# Design review: a nanobody against an Alphaproteobacteria plasmid stabilization protein

The target is a plasmid stabilization protein from Alphaproteobacteria, possibly one domain of it: MTYTVIFSFEARMDLADLFDYLAEKAGEDFAQAYIRKIIDHCHRFDMFPRRGTLRDDIEPGLRLVGYRRRATIAFRVEEHTVTIARILYGGKSLGGPDDAEEDDDLL

The starting nanobody, numbered sequentially along its chain, is: QVQLVESGGGLVQPGRSLRLSCAASGYISKFSLMAWYRQAPGKQRELVASIFLKDMTDYADSVKGRFTISRDNGKNTVYLQMNSLKPEDTAVYYCNVNGKDYWGQGTQVTVSS

Modelled complex:
Amino acid sequence: MTYTVIFSFEARMDLADLFDYLAEKAGEDFAQAYIRKIIDHCHRFDMFPRRGTLRDDIEPGLRLVGYRRRATIAFRVEEHTVTIARILYGGKSLGGPDDAEEDDDLL
Amino acid sequence: QVQLVESGGGLVQPGRSLRLSCAASGYISKFSLMAWYRQAPGKQRELVASIFLKDMTDYADSVKGRFTISRDNGKNTVYLQMNSLKPEDTAVYYCNVNGKDYWGQGTQVTVSS
């Protein structure tokens, strides 16, 4: 069974902010490659998407999975759809957006 | 920071079309999320349409099938094609980049007999 992968409005804003951050820190070519690769990675959730850590304490059905040690992908799996809810970078230590949903319990 | 200039609004009859343009200056990339919002008198500003990259679009339910957001290859201009306009589309339309609290003066769209 193959799922349709979609990005939420918030995840799209996260990707836009991440691009700007990485472009400033490491150059536009690096940032473009990173963003394309994480998007491609998320699209591979179309098969066997029930991975990562379930965080029902934050939001029912929310799952978190790491990406290359610096990013966390927050997502939900429904009957035919995987919704990428957020893309969080750097654990906030690098000055990225401080916007993990209800991130207080994780600190 | 970004400066935003909206244009293309006007007074039109119901059922007609308008095309809005937003010229953005300052730092904009092809990975910027661009959006149109609107605000009618006495109401809160609401998201109308957004575009990320060239093909990740989203629309408010009230405009689906009638409005089309698009973005040029230069990445500094976003458009809103508004077809089959209705009186309830009357509002000031604003464009936005990355959800930031930077707004231009907007462009007035009035749909009236």

All structures here are modelled, so every effect on binding is a prediction, not a measurement.

## The Phe9 and Phe19 patches of the target and their surroundings

Consider Ser50→Ile, which is predicted to worsen binding. Ser50, in the binder's CDR2, rests against target Phe9, and with isoleucine the complex has no reliable pose. A larger, branched side chain may not fit there. The starting design remains the running best.

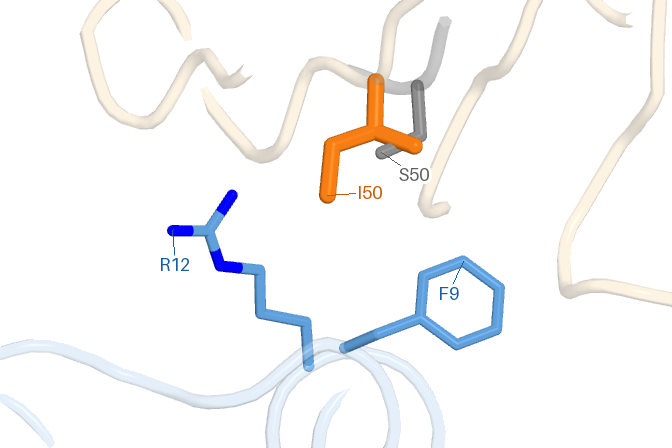
Ser50→Ile beside target Phe9 and Arg12, with the old side chain in gray, the new one in orange and target residues in blue. In every panel, a dashed line is a polar contact in that particular model; only those that persist from model to model count as bonds in the text.

Under Tyr27→Val/Phe31→Leu, predicted binding is far worse. In CDR1, Tyr27 only grazes target Phe19, Asp20, Ala23 and Glu28, whereas Phe31 sits against target Phe19, Gln32, Ile35 and Arg36. The variant cannot be placed with confidence. Lost aromatic surface is a plausible cause, but neither mutation can be singled out.

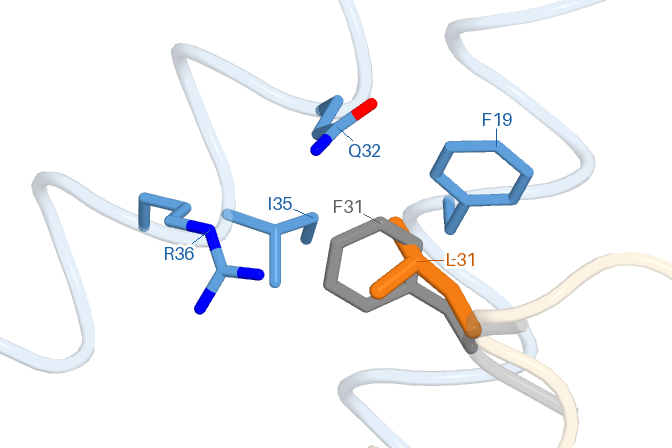
Phe31→Leu with target Phe19, Gln32, Ile35 and Arg36.

Expected affinity after Ser29→Pro/Leu53→Pro is sharply reduced. Beforehand, binder Ser29 lies on target Phe19 and binder Leu53 brushes target Ile39; afterwards, no dependable arrangement emerges. Proline restricts the backbone and removes its amide hydrogen, so either loop may be distorted.

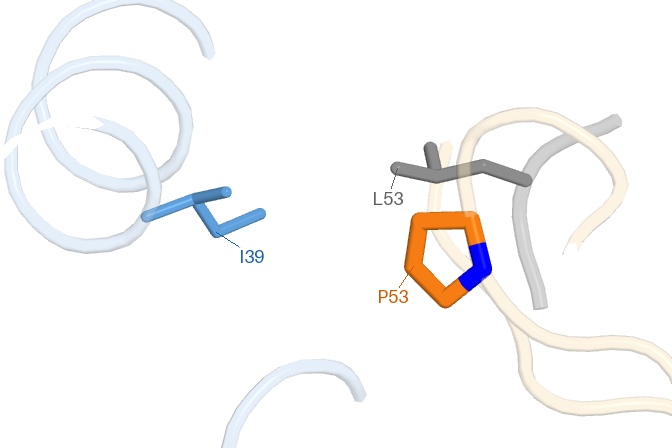
Leu53→Pro near target Ile39, with the variant laid onto the earlier design's pose.

If Asp101→Arg is introduced, the predicted verdict is essentially no change. Neither side chain makes a lasting target contact from this CDR3 position, which probably explains why reversing the charge matters so little. The mutation is not carried forward.

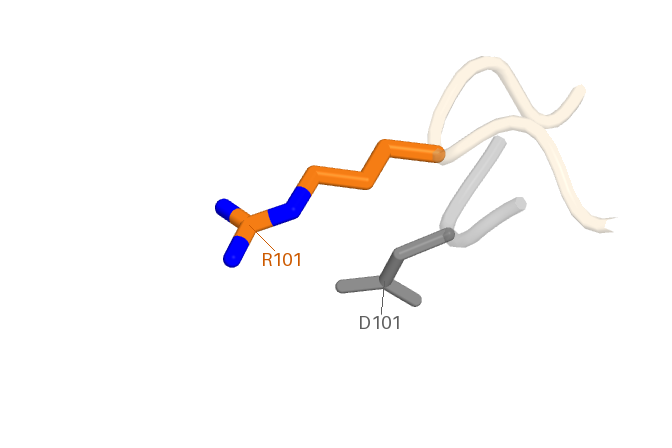
Asp101→Arg, with no target residue close enough to be drawn.

The Leu33→Lys variant's engagement with the target likely fades severely. Binder Leu33 nestles among target Phe9, Arg12 and Met13, and the lysine version finds no convincing pose. A positive charge probably suits neither the nonpolar side chains nor the neighbouring arginine.

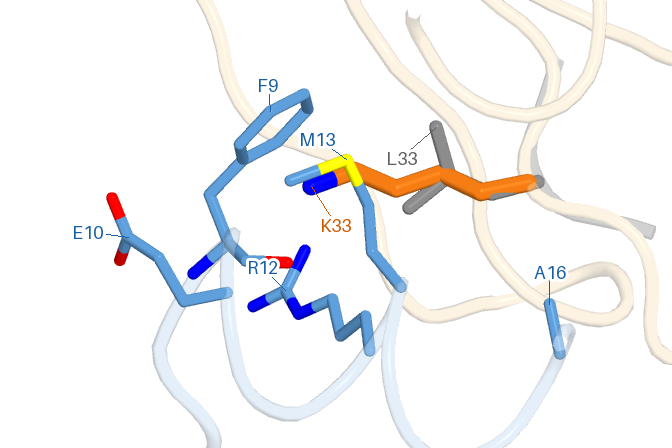
Leu33→Lys laid onto the earlier design's pose, with target Phe9, Glu10, Arg12, Met13 and Ala16.

Consider Lys30→Phe/Asn98→Leu, which weakens modelled binding. Binder Lys30 leans on target Gln32, near the like charge of target Arg36, while binder Asn98 hydrogen-bonds to target Asp20. The variant's placement is uncertain. Leucine cannot supply that side-chain bond, but either mutation could be responsible. The starting design is still the running best.

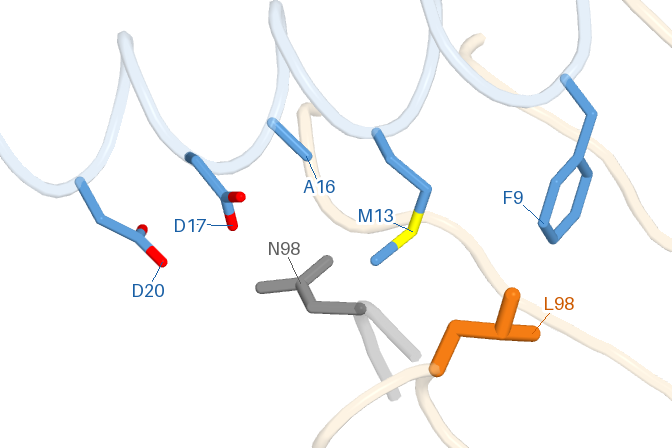
Asn98→Leu with target Phe9, Met13, Ala16, Asp17 and Asp20.

## Along the helix carrying target Arg12

Under Thr57→Asp, predicted binding is better. This CDR2 position only skims target Arg12 before and after, but binder Ser50 gains two hydrogen bonds to that arginine, one involving backbone. The added negative charge may help hold the arginine where the serine can reach it. This design becomes the running best.

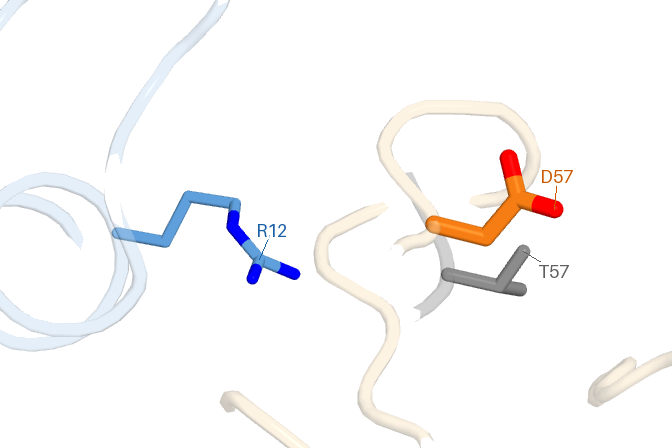
Thr57→Asp beside target Arg12.

Computed affinity after Ser32→Phe is greatly reduced. Binder Ser32 has only slight contact with target Ala16, and the new ring reaches target Phe19. However, target Arg12 loses both hydrogen bonds to binder Ser50 and its packing with binder Phe52. The extra bulk appears to buy one contact by disturbing more valuable ones.

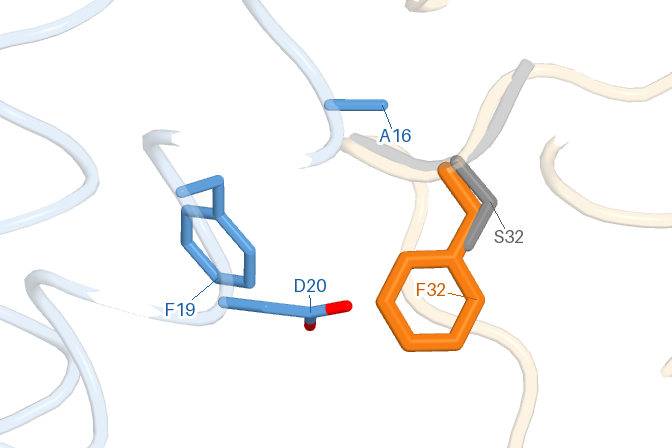
Ser32→Phe with target Ala16, Phe19 and Asp20.

If Asp58→Tyr is introduced, the prediction is a large impairment. Both residues sit at the fringe of target Arg12, yet binder Ser50 again loses its two bonds to it. A salt bridge gained between binder Lys100 and target Asp17 does not compensate. Together with Thr57→Asp, this suggests that negative charge near the arginine matters even with little direct contact.

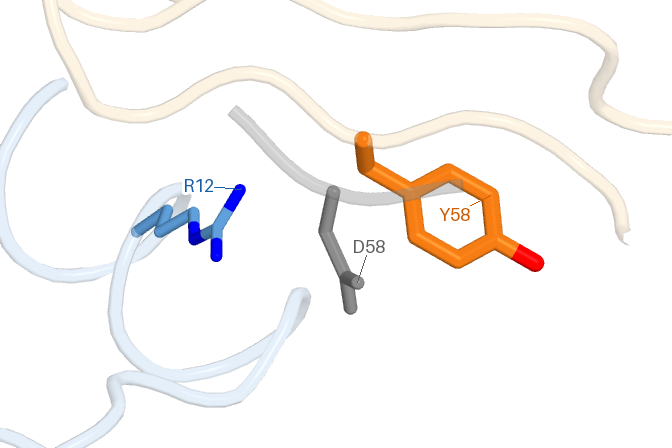
Asp58→Tyr beside target Arg12.

The Met56→Ile variant likely loses much of its hold on the target. Binder Met56 lies against target Phe7 and Arg12 and forms a backbone hydrogen bond to the latter; isoleucine yields no trustworthy complex. Both are hydrophobic, so shape seems to matter: isoleucine is shorter and branches next to the backbone.

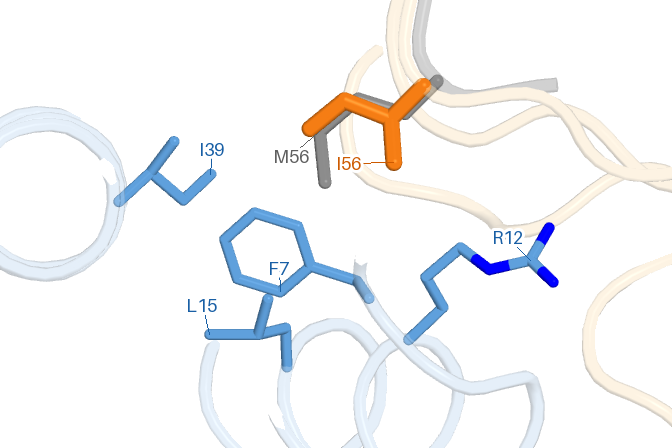
Met56→Ile with target Phe7, Arg12, Leu15 and Ile39.

Consider Leu33→Phe/Phe52→Trp, which is expected to make binding far worse. In the running best, Leu33 meets target Phe9, Arg12 and Met13, and Phe52 meets target Arg12, Leu15, Ala16 and Ile35. Enlarging both leaves the binding mode unresolved, perhaps through crowding, though their separate effects are unknown. The running best still carries only Thr57→Asp.

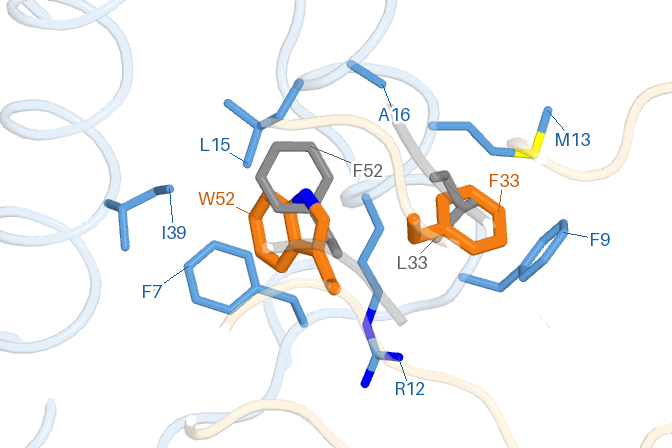
Leu33→Phe/Phe52→Trp with target residues including Phe9, Arg12, Met13, Leu15 and Ala16.

## CDR1 against target Phe19, Asp20 and Gln32

Under Lys30→Asn/Phe31→Met, modelled binding is about the same. In the running best, Lys30 hydrogen-bonds to target Gln32 and sits near target Arg36; asparagine keeps no steady contact. Methionine retains the phenylalanine's packing with target Phe19, Gln32 and Ile35, but not Arg36. Relief of charge repulsion may offset the lost contacts. Neither mutation is kept.

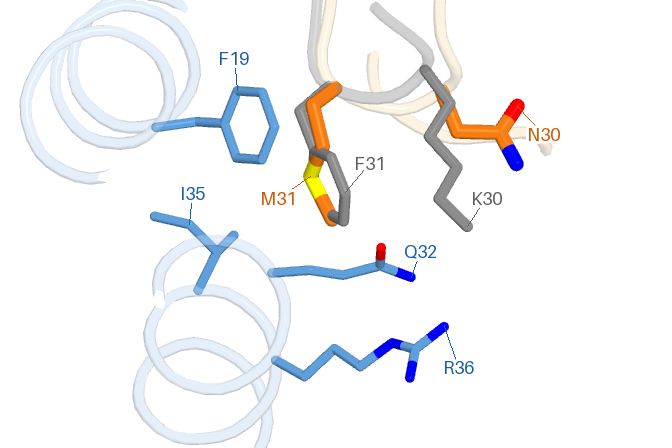
Lys30→Asn/Phe31→Met with target Phe19, Gln32, Ile35 and Arg36.

Predicted affinity after Ile28→Thr/Ser29→Asn is improved. Binder position 28 has no stable target contact with either residue. Asn29 keeps the serine's contact with target Phe19 and adds a hydrogen bond to target Asp20, plausibly because its amide reaches farther. That bond is an appealing explanation, although Thr28 could contribute through loop shape. Both mutations join Thr57→Asp in the running best.

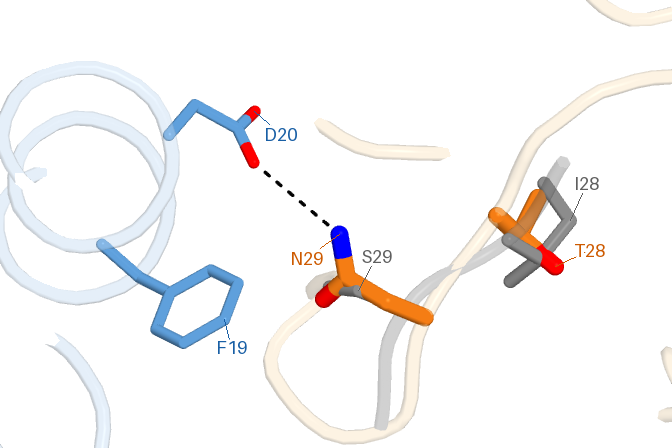
Ile28→Thr/Ser29→Asn with target Phe19 and Asp20.

If Asn29→Asp is introduced, the computed verdict is a severe impairment. Aspartate still rests on target Phe19, but the hydrogen bond to target Asp20 gives way to two negative charges close together. Binder Phe52 gains contact with target Ile35 without rescuing the design. Since the two side chains are nearly the same shape, repulsion and the lost donor are the likely causes. Asn29 stays.

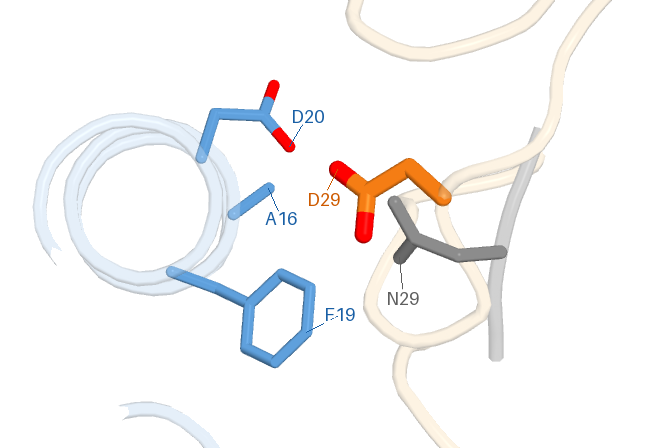
Asn29→Asp with target Ala16, Phe19 and Asp20.

The Phe31→Trp variant's engagement with the target likely weakens. Both rings contact target Phe19, Gln32 and Ile35, so the contacts do not explain the decline. The larger indole may fit less comfortably, and the binder keeps Phe31.

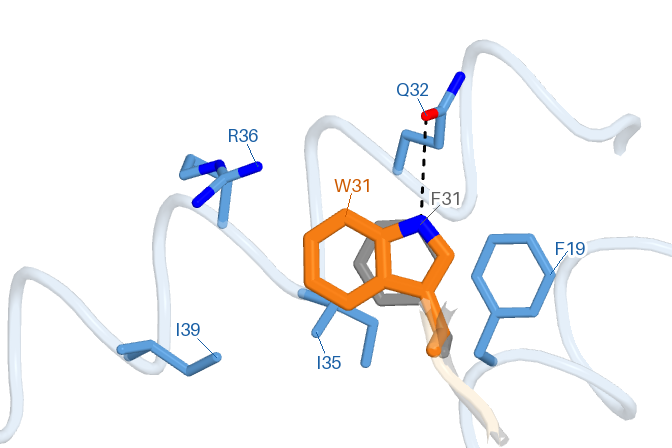
Phe31→Trp with target Phe19, Gln32, Ile35, Arg36 and Ile39.

Consider Lys30→Phe/Asp101→Arg, which is predicted to worsen binding greatly. Phenylalanine removes the like charge near target Arg36 but also the hydrogen bond to target Gln32, and neither new residue makes a steady contact. Binder Met56 gains contact with target Ile39, while binder Ser50 loses both bonds to target Arg12. Asp101→Arg alone is about neutral in the starting design, which casts suspicion on Phe30, though the background differs. The pair is not kept.

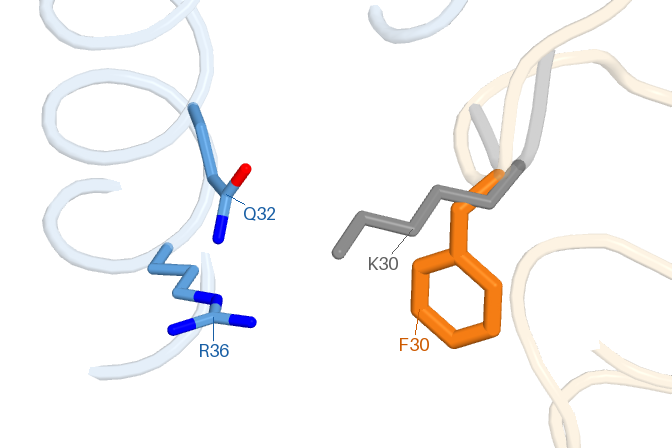
Lys30→Phe with target Gln32 and Arg36.

## The interface as a whole

The best design overall carries Ile28→Thr/Ser29→Asn/Thr57→Asp. It is predicted to bind far better than the start, and its interface is modelled with confidence.

Its sequence is: QVQLVESGGGLVQPGRSLRLSCAASGYTNKFSLMAWYRQAPGKQRELVASIFLKDMDDYADSVKGRFTISRDNGKNTVYLQMNSLKPEDTAVYYCNVNGKDYWGQGTQVTVSS

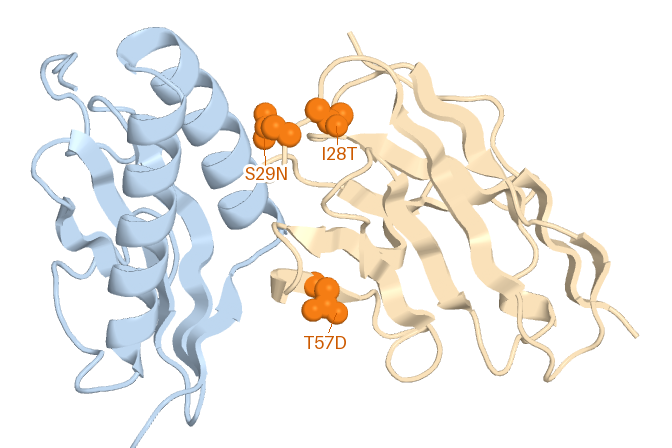
The whole final complex, with the target in pale blue, the binder in pale orange and side chains that differ from the start as orange spheres.

Around target Arg12, the predictions favor a small hydrogen-bonding serine at binder position 50 and aspartates at 57 and 58. Every design seen to lose the bonds between Ser50 and that arginine fares far worse. The surrounding nonpolar contacts are worth preserving: binder Leu33 and framework Leu47 on target Phe9, binder Phe52 on target Leu15 and Ala16, and the flexible binder Met56 on target Phe7.

In CDR1, they favor a neutral hydrogen-bond donor at 29 facing target Asp20, with Asn29 tested only alongside Thr28. Phenylalanine suits position 31, against target Phe19, Gln32 and Ile35, though methionine is tolerated together with Asn30. That same pair suggests the bond from binder Lys30 to target Gln32 is dispensable.

The predictions argue against an acid at binder position 29, lysine at 33, isoleucine at 50 or 56, and the larger aromatics tried at 31, 32 and 58. Paired mutations add less specific warnings against prolines at 29 and 53, shrinking 27 and 31, enlarging 33 and 52, and combinations containing Phe30. On this surface, the modelled gains come from modest polar mutations near the target's charged residues, with the hydrophobic contacts left in place.